# Editing a nanobody against an HI0074 family protein

The starting design was a nanobody modelled against two helical stretches and the C-terminal tail of its target, a bacterial nucleotidyltransferase substrate binding protein of the HI0074 family. All structures and binding effects here came from computation, not experiment.

Target sequence: MIDPIPRWAYRFDNYHRALILLEEAINLDRPLSQLEKEGLIQRFEYTMELAWKTLKDYLESEGLVLEPITPRTIIRSAFEARIIHQGDTWQQALDARNRMAHTYNLATFERVLTEIRDHYFTAFKELDEFLAPRRLEIDPP

Starting nanobody: QVQLQESGGGLVQAGGSLRLSCAASGSLDRHFLMGWYRQAPGKQREFVAISSAIYTGYAGSVKGRFTISRDNAKNTVYLQMNSLEPEDTAVYYCNVLTVASNYWGQGTQVTVSA

Predicted complex (target, then binder):
């Protein structure tokens, strides 16, 4: 059985949906409750996971052999392939995700929220802008 | 199912302007992407512009001259084409990507005379 839709395209569709949900949380017109801030962080973490997995599948579909397969090496490879342009920002986003996985403290939490708004969301949007035209050109089976 | 209807193509002199419309019928979710592609005779179909809920994007050859916009209430995307050049002559296609599939319109001819 052959699926003419490549795997990176399915992951991109999920990434795009996650990115829109993250944008909605970022753009709430009011101060966020603590629960809402936790939700925003969870949306950031999910979007970051989909980003590097989509990049992995895309790079493989372009014929690249990826070793080792880690989020950090995938991001580096995507930068070298000129798919993403803000390499340092992406590595910082991965570092932020890893920090938030272990513990919350108020100062770290607020700093990450600011970094998402000011830096990481824009990087995620640029990836979406790169992939979306390529996704739309894939005809249905 | 989604059905697309393009309109607004035609013949225009170099330097002129046209506005293309693509109206989608059927059920669209808020995550859909809409875009414009074009194909000149003997050439591969190429990307022109894309609109999502959160950004727009353009091919380098049209950036600064073309503007995509969307009216979510009407499920319609527009392509305002200014400073048209003969190289812009092509059939312009609307494309919509939904969670279910992507859909293409029938195309509308744009011809730019010298």
């Amino acid at each position: 059985m052959i699926d003419p839709i490549p795997r990176w395209a399915y992951r991109f569709d999920n990434y795009h949906r996650a990115l829109i949900l993250l944008e909605e949380a970022i753009n709430l017109d009011r101060p966020l409750s603590q629960l809402e801030k936790e939700g925003l962080i969870q949306r950031f973490e999910y979007t970051m996971e989909l980003a590097w997995k989509t990049l992995k599948d895309y790079l493989e579909s372009e014929g690249l052999v990826l070793e080792p397969i880690t989020p950090r090496t995938i991001i580096r490879s995507a930068f070298e392939a000129r798919i993403i342009h803000q390499g340092d920002t992406w590595q910082q986003a991965l570092d932020a995700r890893n920090r938030m996985a272990h513990t919350y403290n108020l100062a770290t939490f607020e700093r990450v929220l600011t970094e998402i708004r000011d830096h990481y969301f824009t990087a995620f949007k640029e990836l979406d802008e790169f992939l979306a035209p390529r996704r739309l050109e894939i005809d249905p089976p | 199912q989604v059905q697309l209807q393009e309109s607004g193509g035609g013949l225009v002199q170099a330097g002129g302007s046209l506005r293309l419309s693509c109206a989608a019928s059927g059920s669209l979710d808020r995550h859909f992407l809409m875009g414009w592609y074009r194909q000149a005779p003997g050439k591969q179909r190429e990307f022109v512009a894309i609109s999502s809920a959160i950004y727009t994007g353009y091919a380098g050859s049209v950036k600064g001259r073309f503007t995509i916009s969307r009216d979510n209430a009407k499920n319609t995307v527009y392509l305002q084409m200014n400073s048209l050049e003969p190289e812009d002559t092509a059939v312009y296609y609307c494309n919509v990507l939904t969670v279910a599939s992507n859909y293409w319109g029938q195309g509308t001819q744009v011809t730019v005379s010298a």

Numbering is sequential along each chain, not by an antibody scheme. The nanobody's CDR1 lay along the target helix carrying His16 and Ile20, while CDR2 reached from that helix to the one carrying Asp128 and Ala132. CDR3 and several framework residues surrounded target Leu136 and the tail beyond it. Each mutant was compared with the template, meaning the best design up to that point.

## Ile54→Leu and Ala100→Gly

In complex with the target, the Ile54→Leu, Ala100→Gly mutant was predicted to have enhanced affinity. In CDR2, Leu54 kept isoleucine's contacts with target Leu19, Ile20 and Glu23 and also reached Lys125. In CDR3, Ala100 had made no steady contact, and Gly100 only grazed the target. A better leucine fit or a freer loop could explain the gain, but the edits were not separated. Both entered the template.

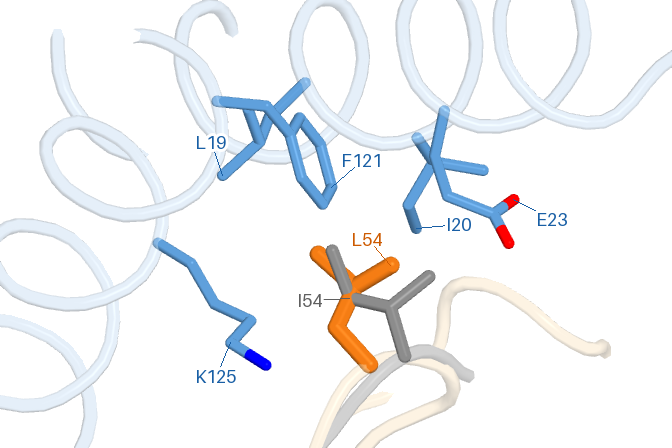
Ile54→Leu beside target Leu19, Ile20, Glu23 and Lys125, with the old side chain gray, the new one orange and target residues blue. Only one of the repeated predictions is pictured each time, with dashes for its possible hydrogen bonds; the text follows the consensus of the predictions, so the two can differ.

## Leu54→Tyr and Leu97→Asn

Placing Leu54→Tyr and Leu97→Asn in the template shifted predicted binding very unfavorably. No reliable complex emerged. Tyrosine may have been too bulky beside target Leu19 and Ile20, while asparagine put a polar amide where CDR3's Leu97 had rested against target Arg135 and Leu136. Either edit could have been responsible.

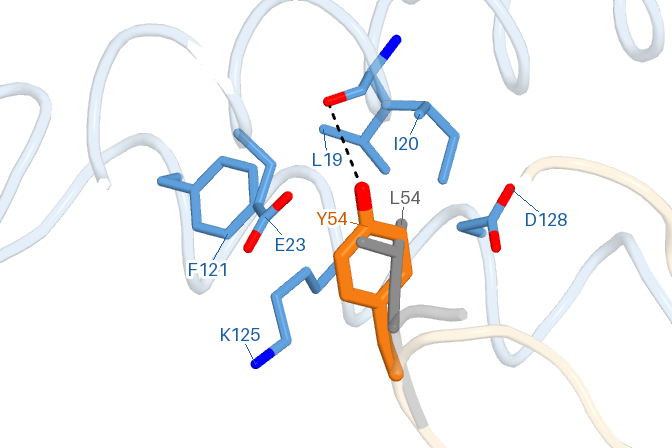
Leu54→Tyr with target Leu19, Ile20, Glu23 and Lys125.

## Leu97→Ile and Asn102→Ala

Think of Leu97→Ile with Asn102→Ala as roughly neutral for predicted binding. Ile97 still lay against target Arg135 and Leu136. In CDR3, Ala102 lost asparagine's hydrogen bond to the target's Leu136 backbone, while framework Phe47 picked up contacts with target Leu136 and Glu137. Gains and losses may have balanced, and the template stayed as it was.

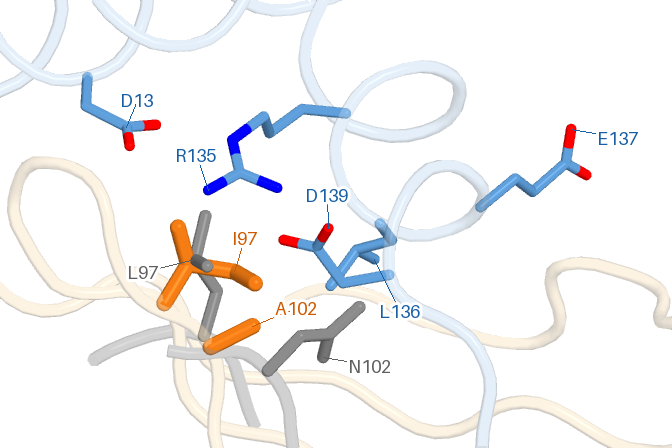
Leu97→Ile and Asn102→Ala near target Arg135, Leu136 and Asp139.

## Tyr55→Asn

In the Tyr55→Asn mutant, predicted recognition of the target was far poorer than in the template. CDR2's Tyr55 had lain across target Lys125, Asp128 and Glu129, hydrogen bonding to both the side chain and backbone of Asp128. With asparagine, the nanobody had no dependable placement. A short amide can form hydrogen bonds, but probably could not replace the ring's reach and surface.

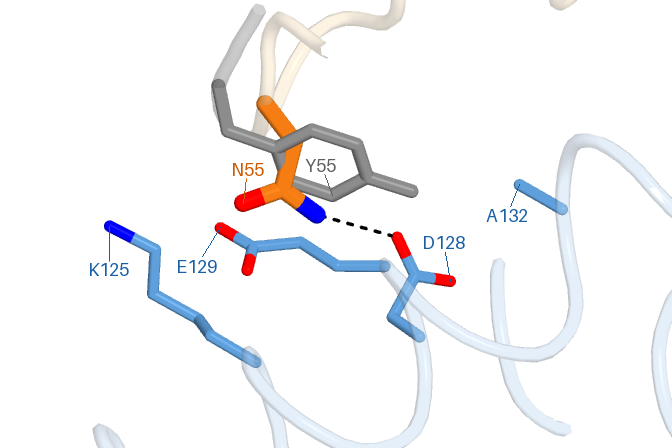
Tyr55→Asn with target Lys125, Asp128, Glu129 and Ala132.

## Leu54→Phe and Asn95→Gly

Combining Leu54→Phe and Asn95→Gly gave much lower predicted affinity than the template had. Phe54 touched the same target residues as leucine. In CDR3, Gly95 lost asparagine's hydrogen bond to the target's Leu136 backbone and hardly met that residue. CDR1 also lost contacts with target His16, Glu23 and Leu136. The added ring or the missing amide might have unsettled the fit.

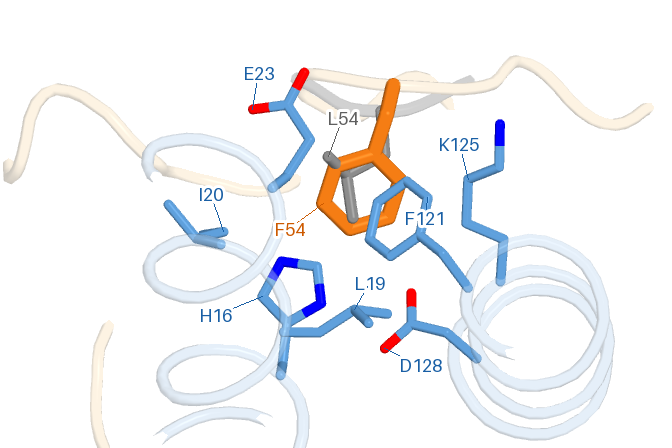
Leu54→Phe among target His16, Leu19, Ile20, Glu23 and Lys125.

## Tyr55→Lys

Tyr55→Lys was computed to be a strongly affinity-reducing change. A positive charge might seem suited to target Asp128 and Glu129, yet no trustworthy complex formed. Lysine's flexible chain probably could not stand in for the flat ring that had covered those residues, and target Lys125 was also nearby.

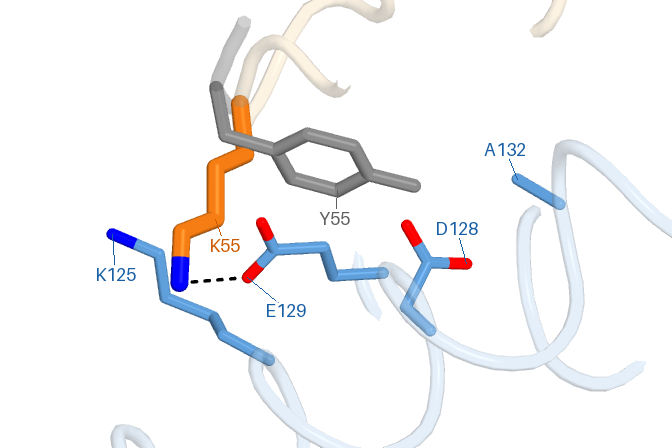
Tyr55→Lys beside target Lys125, Asp128 and Glu129.

## Leu54→Met and Tyr55→Arg

Leu54→Met and Tyr55→Arg together moved modelled binding sharply in the unfavorable direction. The binding arrangement became too uncertain to read contacts from. Methionine kept a nonpolar chain for target Leu19 and Ile20, whereas arginine removed the aromatic ring beside target Asp128. The earlier Tyr55 edits made arginine the likelier cause, without clearing methionine.

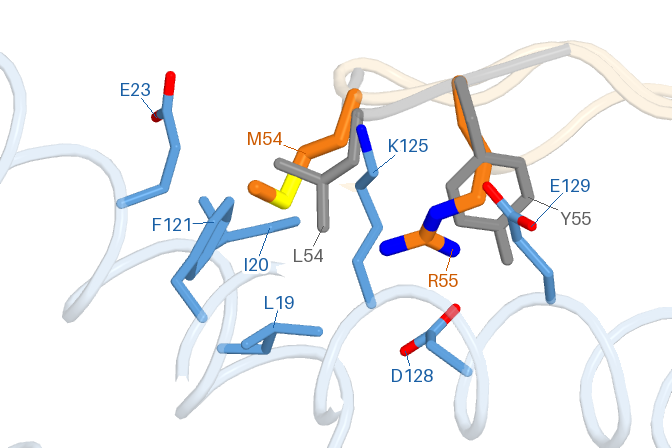
Leu54→Met and Tyr55→Arg laid onto the earlier design's pose, with target Leu19, Ile20, Asp128 and Glu129.

## Leu54→Pro and Gly100→Arg

Leu54→Pro with Gly100→Arg amounted to a major downgrade in predicted binding. The nanobody found no convincing position. Proline restricts the backbone and offered less reach toward target Leu19 and Ile20. Arginine added bulk and charge where glycine had skimmed target Asp13, Arg135 and Asp139. Their separate effects remained unknown.

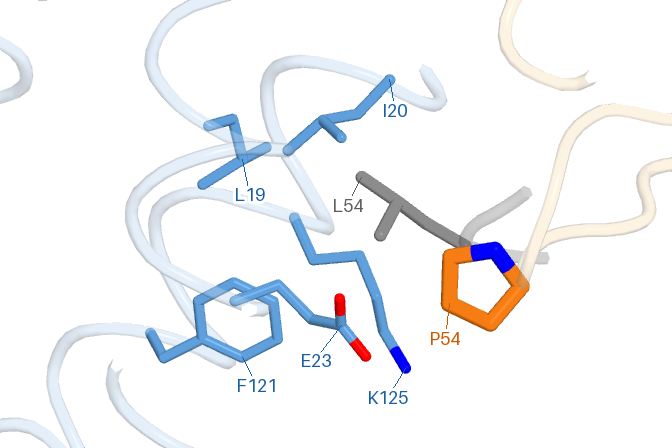
Leu54→Pro laid onto the earlier design's pose, near target Leu19, Ile20 and Glu23.

## Leu33→Met

With Leu33→Met, computed recognition of the target was about equal to the template's. This CDR1 position touched target Phe12, His16, Ala132 and Leu136 before and after the edit. The largely nonpolar patch apparently accepted either side chain, and Leu33 was retained.

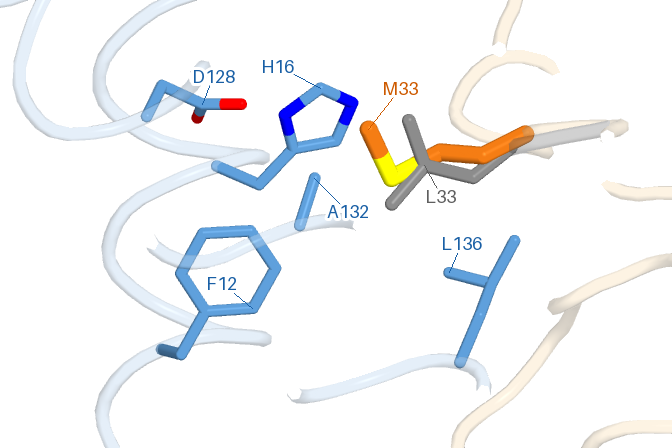
Leu33→Met among target Phe12, His16, Ala132 and Leu136.

## His31→Phe

For His31→Phe, predicted target affinity was higher than the template's. In CDR1, Phe31 preserved the backbone hydrogen bond to target His16 and the contacts with Arg17 and Ile20, then added Leu21. A larger, nonpolar ring plausibly suited these aliphatic surfaces better than histidine did. Nanobody Arg30 lost a salt bridge to target Glu23, while the Gly100 backbone gained a hydrogen bond to target Arg135. Phe31 was carried forward.

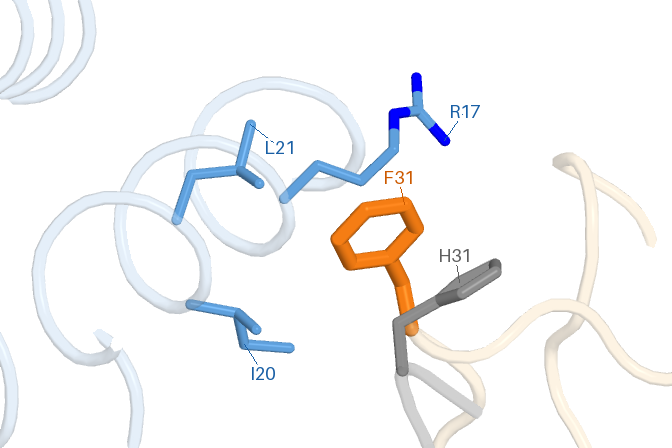
His31→Phe beside target Arg17, Ile20 and Leu21.

## Ile50→Pro

The Ile50→Pro mutant was predicted to suffer a large drop in affinity. Ile50, at the start of CDR2, had rested against target Ala132, Pro133 and Leu136. Proline left no credible docked structure. It may have both reduced that nonpolar packing and distorted the strand supporting the loop.

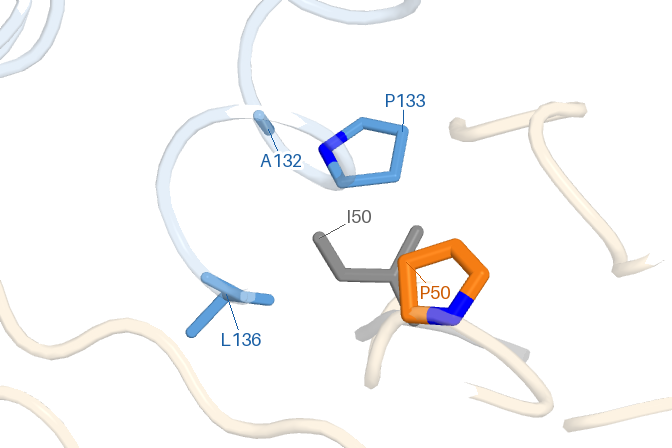
Ile50→Pro with target Ala132, Pro133 and Leu136.

## Tyr55→Glu and Asn102→Asp

Introducing Tyr55→Glu and Asn102→Asp shifted expected binding heavily for the worse. No reliable complex was obtained. Glutamate replaced the ring with a negative charge facing target Asp128 and Glu129. Aspartate could not donate the side-chain hydrogen bonds that asparagine could offer the target backbone at Leu136 and Ile138. Both were plausible liabilities.

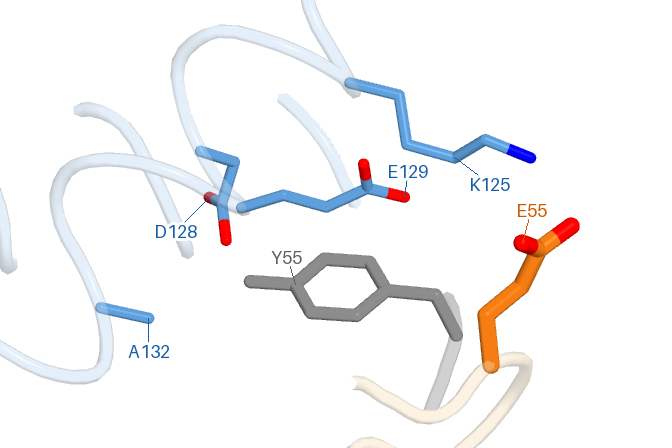
Tyr55→Glu laid onto the earlier design's pose, beside target Lys125, Asp128 and Glu129.

## Tyr55→Phe

Tyr55→Phe was essentially a neutral edit for predicted binding. Phe55 lost the hydrogen bonds to target Asp128 and the contact with Lys125, but still covered Asp128 and Glu129 and now touched Ala132. Set against the asparagine and lysine mutants, this suggested that the ring mattered more than its hydroxyl. The template kept tyrosine.

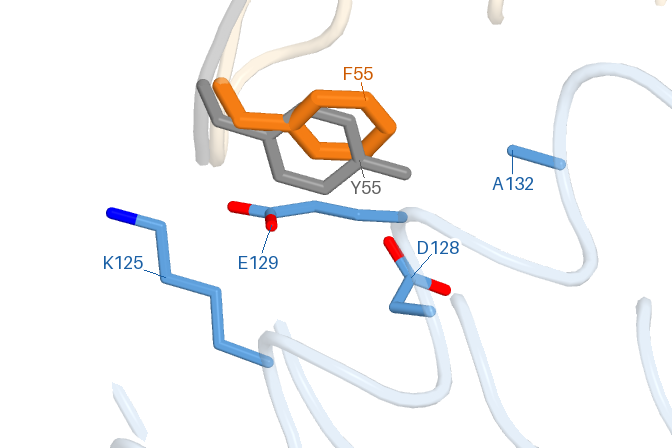
Tyr55→Phe with target Asp128, Glu129 and Ala132.

## Leu97→Trp

In the Leu97→Trp mutant, modelled recognition roughly matched the template's. Trp97 kept leucine's contacts with target Arg135 and Leu136, extended to His16 and Asp13, and hydrogen bonded to the latter. The position evidently had room, but the contacts did not explain why the additions brought no gain. Leu97 stayed.

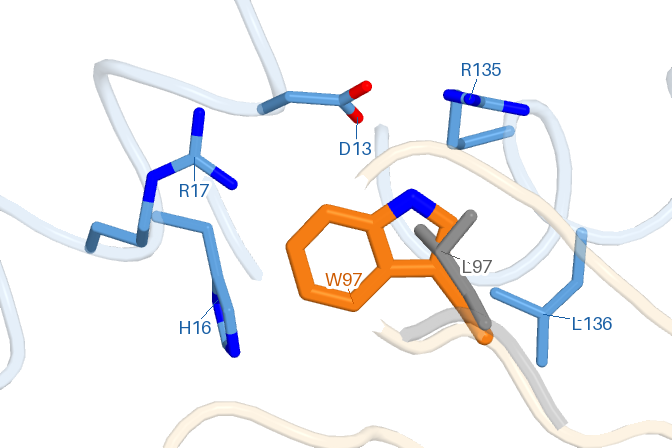
Leu97→Trp among target Asp13, His16, Arg135 and Leu136.

## Leu33→Ile and Asn102→Ser

Pairing Leu33→Ile with Asn102→Ser gave higher predicted affinity than the template had. Ile33 held on to target Phe12, His16 and Leu136 but gave up Ala132. Ser102 maintained the hydrogen bonds to the target backbone at Leu136 and Ile138 and also nestled against Leu136. Framework Arg45 gained a salt bridge with target Glu137. The shorter serine may have allowed a closer approach, though neither edit was tested alone. Both joined the template.

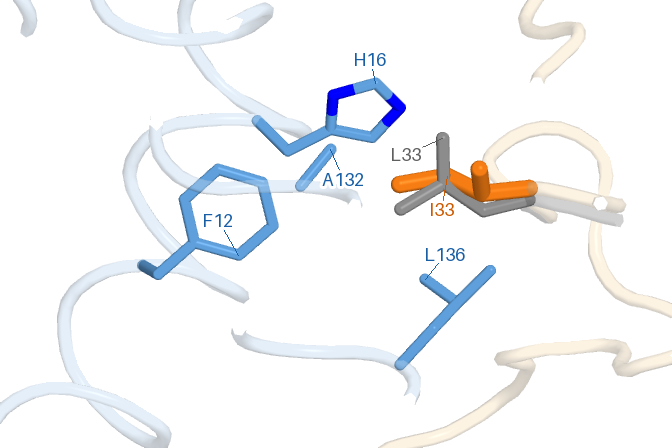
Leu33→Ile with target Phe12, His16, Ala132 and Leu136.

## Leu54→Phe

On its own, Leu54→Phe was predicted to reduce affinity greatly. Phe54 kept the contacts with target Leu19, Ile20 and Glu23 and added His16, Lys125 and Asp128. However, nanobody Phe31 lost its hydrogen bond to target His16, Tyr37 its bond to the Pro133 backbone, and Arg45 its salt bridge with Glu137. The ring seemed to gain local contact by displacing the wider interface, which may also have happened in the earlier aromatic mutants at this position.

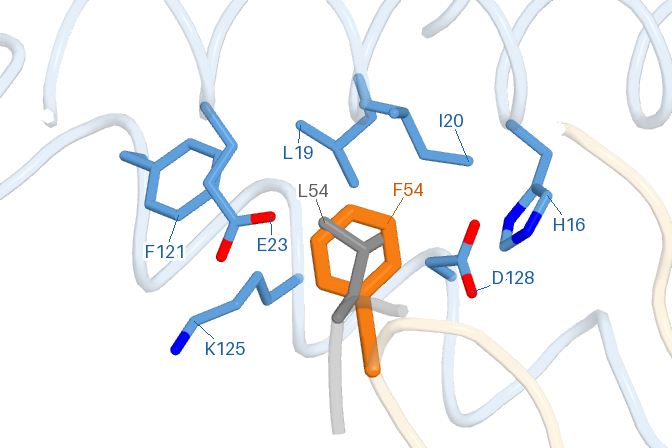
Leu54→Phe among target His16, Leu19, Ile20, Glu23, Lys125 and Asp128.

## Gly35→Val and Tyr55→Lys

Gly35→Val and Tyr55→Lys, placed in the template, turned predicted binding very unfavorably. The complex could not be modelled with confidence. Gly35, at the end of CDR1, had only brushed target Leu136, and valine may have crowded it. Lysine again removed the ring from target Asp128 and Glu129. Since that edit had already been damaging alone, little could be concluded about valine.

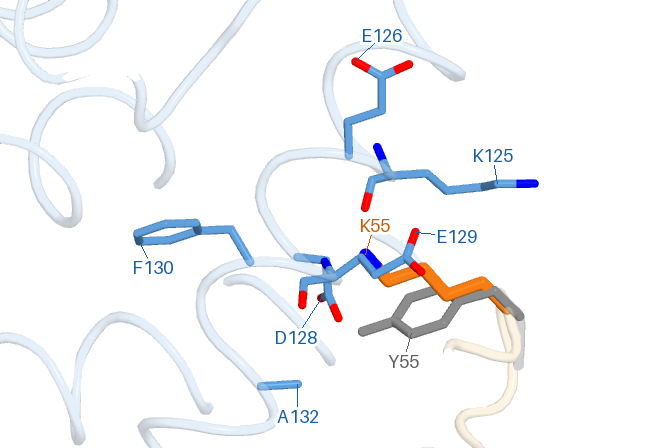
Tyr55→Lys laid onto the earlier design's pose, near target Lys125, Asp128, Glu129 and Ala132.

## The resulting design and the target's preferences

The best design carried His31→Phe, Leu33→Ile, Ile54→Leu, Ala100→Gly and Asn102→Ser. Its predicted binding was far better than the start's, and its interface was modelled with confidence.

Final nanobody: QVQLQESGGGLVQAGGSLRLSCAASGSLDRFFIMGWYRQAPGKQREFVAISSALYTGYAGSVKGRFTISRDNAKNTVYLQMNSLEPEDTAVYYCNVLTVGSSYWGQGTQVTVSA

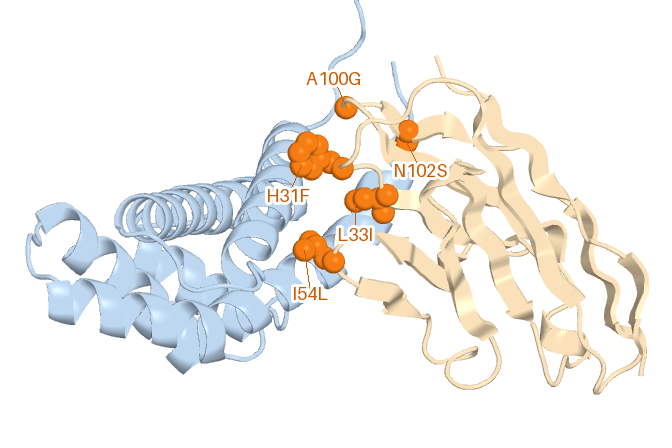
The whole final complex, with the target pale blue, the nanobody pale orange and side chains that differ from the start as orange spheres.

The predictions favored nonpolar coverage of both target helices. Binder position 31 did better with phenylalanine against target Ile20 and Leu21, the only gain traced to a single edit. Position 55 needed an aromatic ring over target Asp128 and Glu129, with the hydroxyl optional. Position 54 suited leucine or isoleucine beside target Leu19 and Ile20.

Target Leu136 was the hub, surrounded by binder Ile33, Tyr37, Ile50, Asn95, Leu97 and Ser102. Positions 33 and 97 accepted several hydrophobic side chains. The favored design also had small residues at 100 and 102, hydrogen bonds from Asn95 and Ser102 to the target backbone, and salt bridges from Arg30 and Arg45 to target Glu24 and Glu137.

The predictions argued against phenylalanine at 54, proline at 50, and replacing the ring at 55 with a small polar or charged side chain. Extra contacts alone did not make a better design, and the favored side chains fitted their own patch while leaving most of the interface in place.